Editing a nanobody against an archaeal MoaD/ThiS family protein

The nanobody covered a helix and the neighbouring strand of its target, a MoaD/ThiS family protein from a Desulfurococcaceae archaeon. This surface mixed hydrophobic side chains with charged ones, mostly arginines. Nothing was tested at the bench, and all structures and changes in binding were computed.

Target sequence: MVRVIYAGALRELAGVAEDVLRLPGGEVGLGELLRRLVVLRPGLALAERVSPMIWVFVNGRQVLPTDSVRVRDGDTVLLMPPLYEGG

Starting nanobody: QVQLQESGGGLVQAGGSLRLSCAASGRTDTVPAMGWYRQAPGKERELVATINSEGYTLYADSVRGRFTIARDNAKNTVYLQMNSLNPEDTAVYYCNALAEDKYTREITDYWGQGTQVTVSS

Co-folded model of the target and the binder:
Amino acid sequence: MVRVIYAGALRELAGVAEDVLRLPGGEVGLGELLRRLVVLRPGLALAERVSPMIWVFVNGRQVLPTDSVRVRDGDTVLLMPPLYEGG
Amino acid sequence: QVQLQESGGGLVQAGGSLRLSCAASGRTDTVPAMGWYRQAPGKERELVATINSEGYTLYADSVRGRFTIARDNAKNTVYLQMNSLNPEDTAVYYCNALAEDKYTREITDYWGQGTQVTVSS
Repeated sequence: MVRVIYAGALRELAGVAEDVLRLPGGEVGLGELLRRLVVLRPGLALAERVSPMIWVFVNGRQVLPTDSVRVRDGDTVLLMPPLYEGG
Repeated sequence: QVQLQESGGGLVQAGGSLRLSCAASGRTDTVPAMGWYRQAPGKERELVATINSEGYTLYADSVRGRFTIARDNAKNTVYLQMNSLNPEDTAVYYCNALAEDKYTREITDYWGQGTQVTVSS
């Protein structure tokens, strides 16, 4: 299973703290995973519209959100907004 | 626990239209998202369109403006209206459903068997 964690304001936008997904093929491209999450949690699309720089970590390592990154059973994916402090 | 049955595929001339449908059966009271993917020979399966139970839609750029996804929540059926078809749309189209277990909150993919769409020039 893949565990997806929403950090900071993304928890509020998603409406849940996490999602757990069972992948029949044992893996999925990160881009495809993110598209599924946006459809499941449409509030995440607002974050993408305001800031295209959502940070994505797979097992603690920051990655580019592309399908060349593979997410597998046992992985944890962390989504977090960029750390930004105005002023 | 969820079975998906696609229909509506076939052979059509370029510029033509087709309407695909996919009915979900089994334990269908917790299917927050449904959609269509396609796979051409020798290529990876790709997203075409998805829709959630509240009507939020997402389309691949290649089909935006030509394809329309719609969902009947009462019947747990998803439809894909495909207009202005071209030969590059030729593929096996697969229905997909994301089902949520009420107790564990786990999300599981379910896939149909696929329906062939062939667009001749």

Residues are numbered sequentially along each chain, without an antibody numbering scheme. At the start, the binder's CDR2 gathered around target V39 on the helix, and its framework residue Y37 hydrogen-bonded to target E32. CDR3 ran along the strand at target V20 to R22 and also reached the helix. Each variant was made from the best design so far, called the parent.

Predicted binding by the A33R variant trailed that of the parent by a wide margin. In CDR1, A33 had only grazed target V39 and L40, and with arginine no reliable complex emerged. A long, positive side chain may have been hard to accommodate so near target R36.

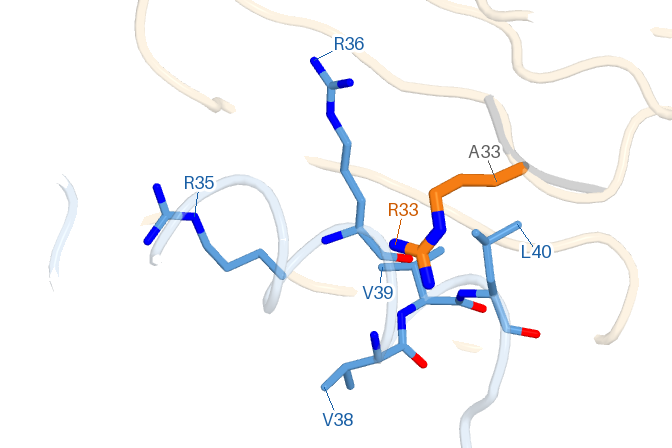
A33R overlaid on the parent's pose near target R36, V39 and L40, with the old side chain gray, the new one orange and target residues blue. These views use one predicted model apiece and draw its polar contacts as dashes; only those that persist from model to model count as bonds in the text.

Predicted affinity for the N52L variant fell sharply. N52, in CDR2, had rested against target V39 and hydrogen-bonded to its backbone. Leucine is similar in size but lacks the polar amide, which may explain why the binder could no longer be placed with confidence.

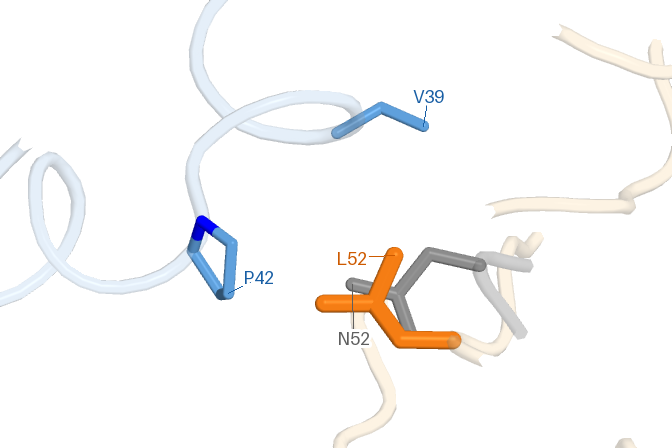
N52L beside target V39 and P42.

Introduced into the parent, I107L produced no net change in predicted binding. This CDR3 residue kept its backbone hydrogen bonds to target V20 and R22 and its contact with L21, while exchanging target L40 for D19. Backbone pairing does not directly involve the side chain, which probably made the swap tolerable. The parent was retained.

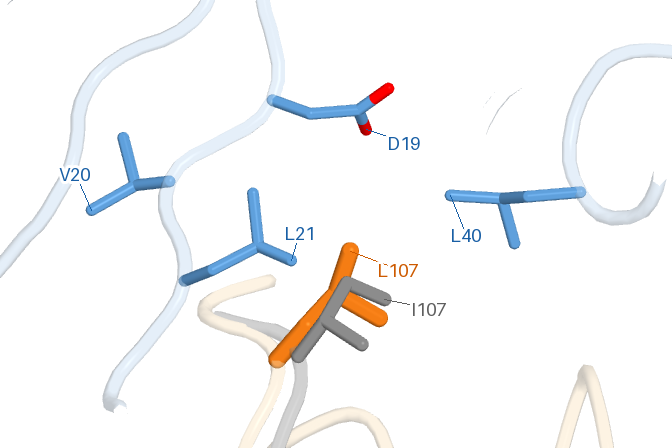
I107L among target D19, V20, L21 and L40.

T50I/N52D rendered the binder far less potent in the prediction. Both CDR2 residues had touched target V39, and the variant had no dependable pose. Aspartate cannot donate the hydrogen bond that asparagine can, and isoleucine adds bulk, but their effects could not be separated.

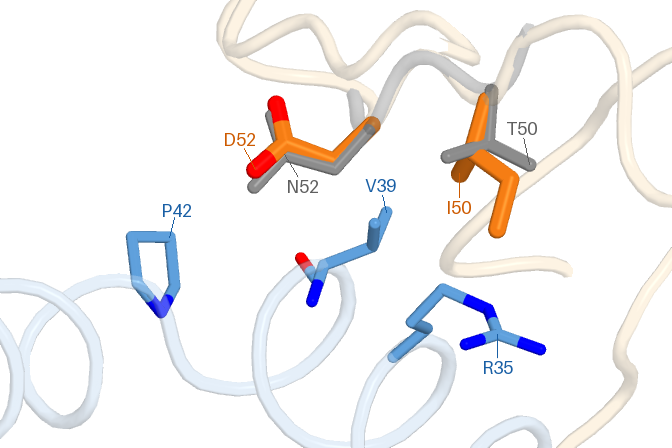
T50I/N52D overlaid on the parent's pose near target R35, V39 and P42.

For Y56W, the predicted call was reduced binding. The CDR2 tyrosine had lain across target V38, V39 and P42 at the end of the helix, whereas tryptophan touched only P42. The larger ring apparently fitted this patch less well, despite offering more hydrophobic surface.

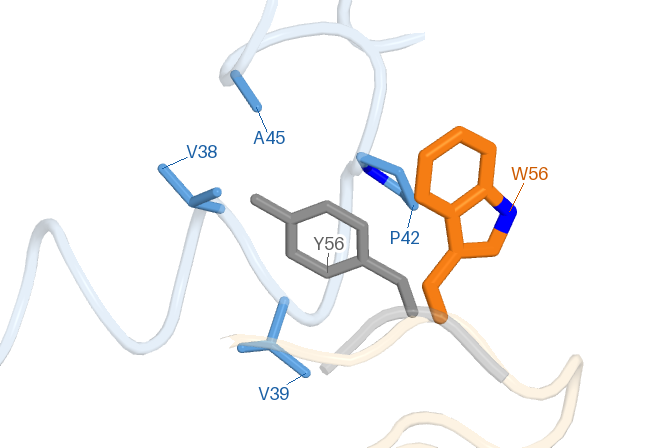
Y56W near target V38, V39, P42 and A45.

Relative to the parent, T50R made the modelled interaction much weaker. The compact threonine had sat against target V39, and its replacement left the pose uncertain. Arginine probably brought too much length, along with a positive charge close to target R35 and R36.

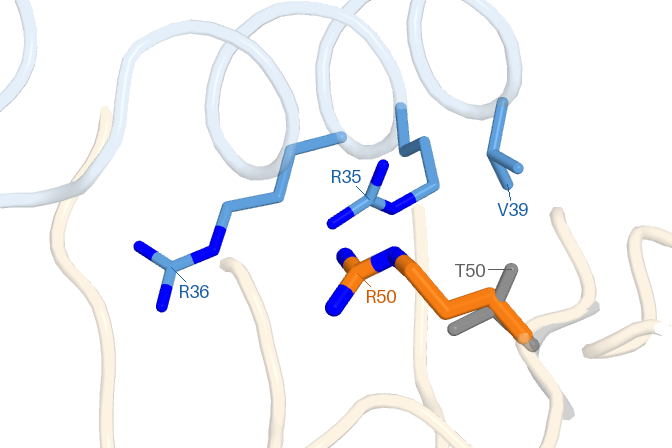
T50R near target R35, R36 and V39.

Computed binding by the I51V/L98G variant lagged far behind the parent's, with no trustworthy complex. I51 in CDR2 had scarcely reached target V39, but L98 in CDR3 had leaned on target R36 and L40. Glycine removes that side chain and loosens the backbone, making it the likelier cause, although neither edit was tried alone.

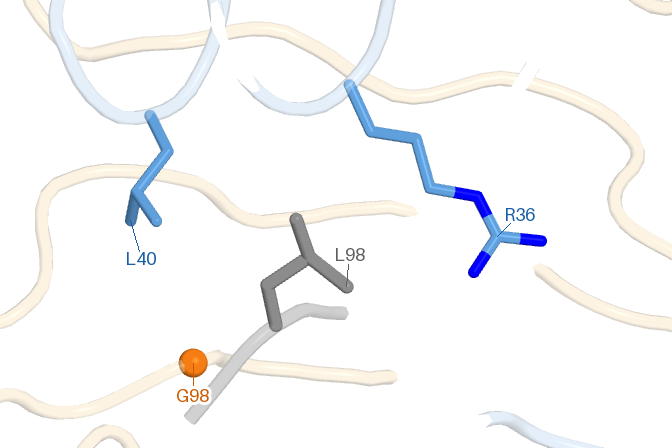
L98G beside target R36 and L40.

Predicted affinity for the N52M/D109K variant dropped steeply, and no convincing pose remained. Methionine removed the amide that had bonded to the backbone of target V39. In CDR3, D109 had touched target P24 and formed a salt bridge with R36, a residue that lysine would be expected to repel. Either change could have been enough.

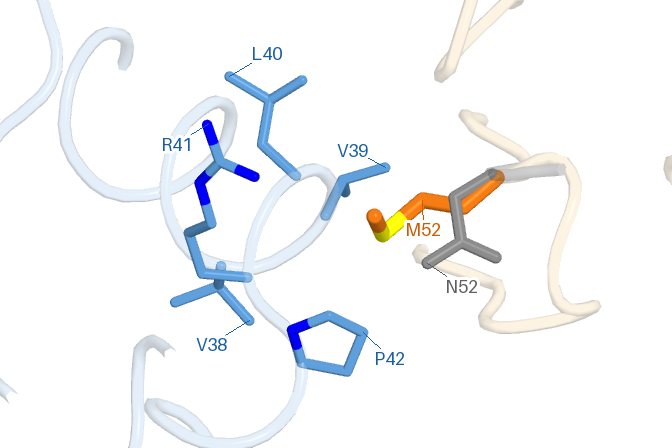
N52M overlaid on the parent's pose near target V38 to P42.

In the parent, Y56H produced a large loss in predicted binding. Histidine kept contact with target P42 but gave up V38 and V39. Binder N52 also lost its hold on target V39, and binder L58 left target R35. The smaller, more polar ring seemed unable to keep CDR2 seated on the helix.

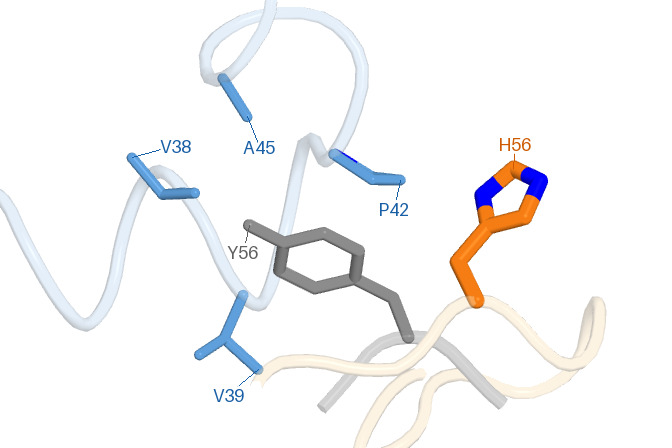
Y56H near target V38, V39, P42 and A45.

T50Q/Y56L left the binder much less potent in the model. Glutamine still met target V39, but leucine reached only V38 of the patch that tyrosine had covered. Binder P32 lost target L40 and binder Y37 lost target E32, suggesting that the whole binder had shifted. A new salt bridge from binder E100 to target R41 evidently did not compensate.

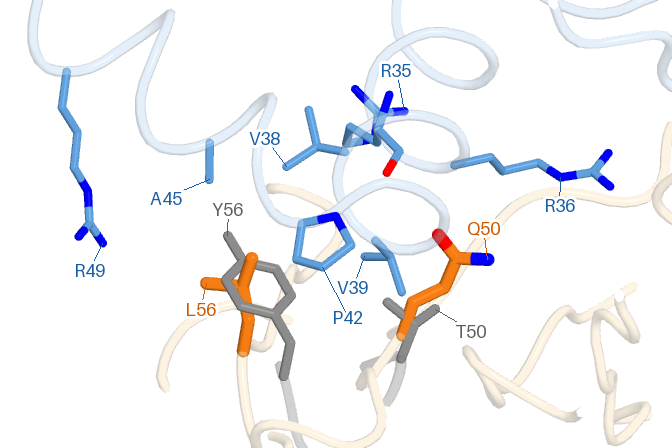
T50Q/Y56L with target R35, R36, V38, V39 and P42.

For A33P, the prediction was greatly reduced binding. Proline made fuller contact with target V39 than alanine had, but binder P32 lost target L40, binder N52 lost its hydrogen bond, and binder Y56 slipped off target V39. The rigid ring may have distorted CDR1, gaining a local contact at the expense of its neighbours.

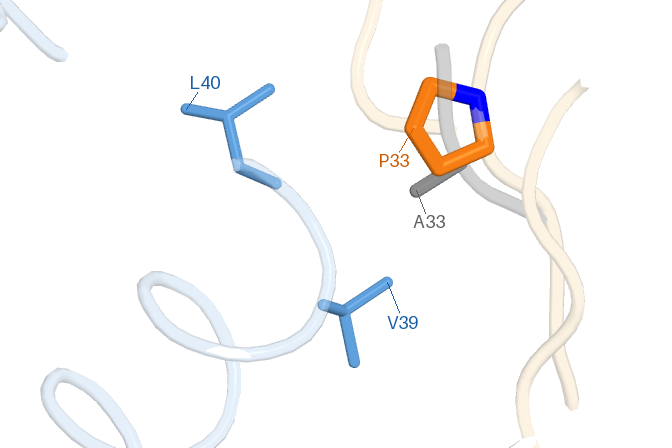
A33P beside target V39 and L40.

Relative to the parent, A33Q/D109E made the predicted interaction stronger. Where alanine had hardly touched the helix, glutamine lay against target V39 and hydrogen-bonded to the backbone of L40. Glutamate preserved aspartate's contact with target P24 and salt bridge to R36, adding contact with L23 and a backbone hydrogen bond to R22. Binder Y37 also gained a hydrogen bond to target R36, though binder L98 lost target L40. The longer side chains plausibly reached the target better, but credit could not be divided between them. This variant became the parent.

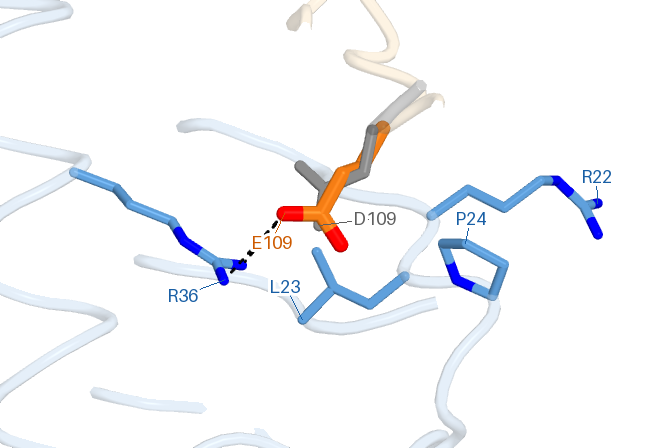
D109E among target R22, L23, P24 and R36.

Modelled binding by the T50P variant surpassed that of the parent. Proline touched target V39 just as threonine had, and the differences appeared elsewhere. The hydrogen bond from binder Q33 moved from the backbone of target L40 to that of R36, while framework Y37 and L47 settled against target R36 and E32, respectively. A compact, nonpolar ring may have let the helix sit more snugly against the framework. The edit was carried forward.

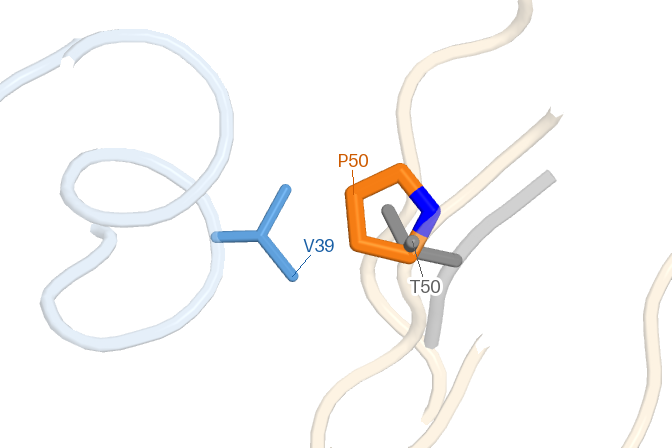
T50P beside target V39.

Predicted affinity for the Q33Y variant went down. Tyrosine touched target R36, V39 and L40 and hydrogen-bonded to R36, but glutamine's bond to the R36 backbone was gone, as was a contact between binder L47 and that arginine. The broader coverage did not help, perhaps because the ring crowded the helix away from the framework.

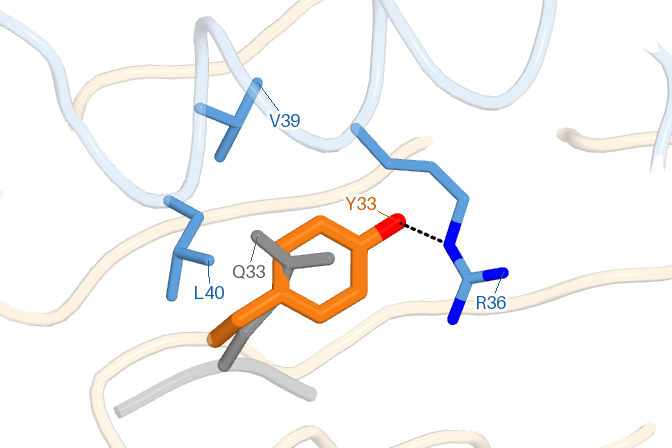
Q33Y among target R36, V39 and L40.

Introduced into the parent, E106D left predicted binding about the same. This CDR3 position kept its salt bridge to target R22 and its contact with V20. The shorter acid lay against R22 but no longer reached target M1, and binder I107 lost target L40. These changes seemed to balance, and the parent stayed as it was.

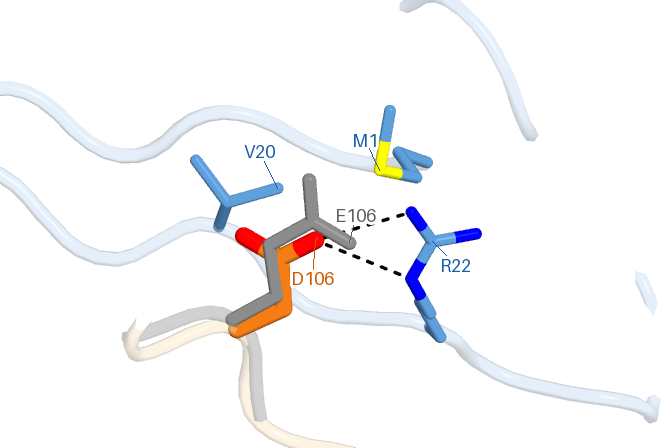
E106D with target M1, V20 and R22.

Y56P/I107V rendered the binder far less potent by prediction, and its position on the target became unclear. Proline removed the aromatic ring that had covered target V38 and V39, while valine shortened the side chain that had met target L21 and L40. The earlier losses at binder position 56 pointed to the proline, though valine could have contributed.

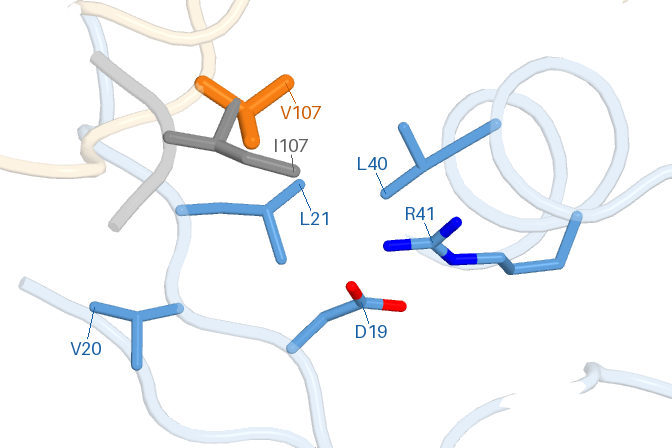
I107V near target D19, V20, L21 and L40.

For E109N, the computed result was a severe reduction in binding. Glutamate had paired with the backbone of target R22, touched L23 and P24, and formed the salt bridge to R36. The shorter, neutral asparagine yielded no credible pose. Since the similarly sized aspartate had worked here in the starting design, the missing charge was the likelier explanation.

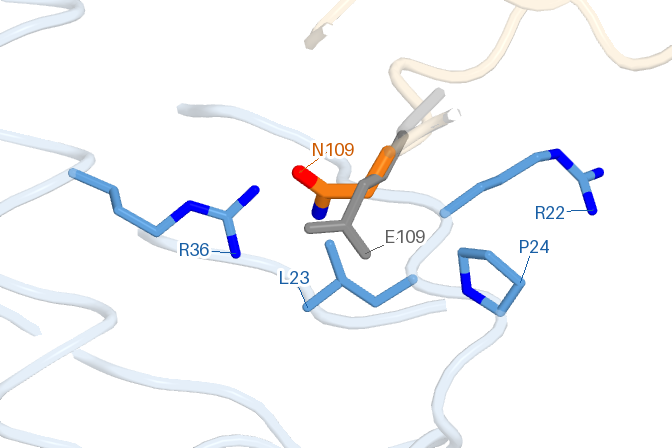
E109N overlaid on the parent's pose near target R22, L23, P24 and R36.

Relative to the parent, E106I strengthened the predicted interaction. Isoleucine gave up the salt bridge to target R22 but nestled against M1, V20 and R22 itself, while binder T108 gained a hydrogen bond to that arginine. Hydrophobic contact, probably including the arginine's aliphatic stem, appeared to suit this spot better than charge pairing. The edit was kept.

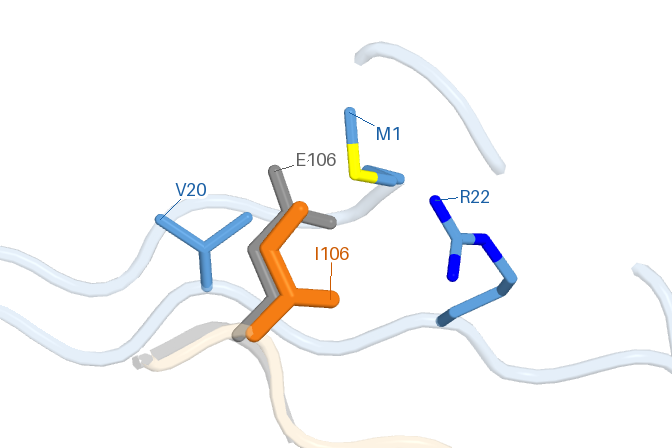
E106I with target M1, V20 and R22.

The best design overall carried A33Q/T50P/E106I/D109E. It was predicted to bind far better than the starting nanobody, with a confidently modelled interface.

Final nanobody: QVQLQESGGGLVQAGGSLRLSCAASGRTDTVPQMGWYRQAPGKERELVAPINSEGYTLYADSVRGRFTIARDNAKNTVYLQMNSLNPEDTAVYYCNALAEDKYTRIITEYWGQGTQVTVSS

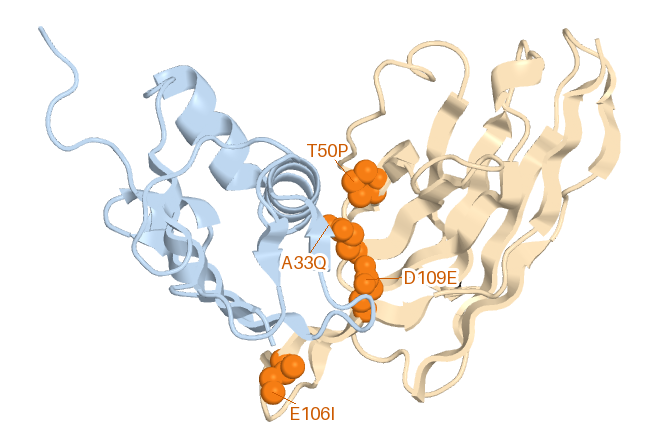
The final complex, with the target pale blue, the binder pale orange and the side chains changed from the start as orange spheres.

On the target's helix, the predictions favored a close fit around V39. For the binder, that meant a compact proline at position 50, asparagine at 52 to bond to the target backbone, and tyrosine at 56 to cover target V38, V39 and P42. Glutamine was the preferred residue at binder position 33, although it arrived together with D109E. Framework Y37, R45 and L47 completed this side by engaging target E32 and R36.

Along the target's strand, the predictions favored backbone pairing through binder positions 107 and 109, with isoleucine or leucine at 107 and a hydrophobic isoleucine at 106. An acid at binder position 109, facing target R36, appeared essential, whereas the salt bridge to target R22 was dispensable. The changes to avoid in the binder were arginine at 33 or 50, proline or tyrosine at 33, replacement of N52 or Y56, loss of the negative charge at 109 and, less certainly, removal of the L98 side chain.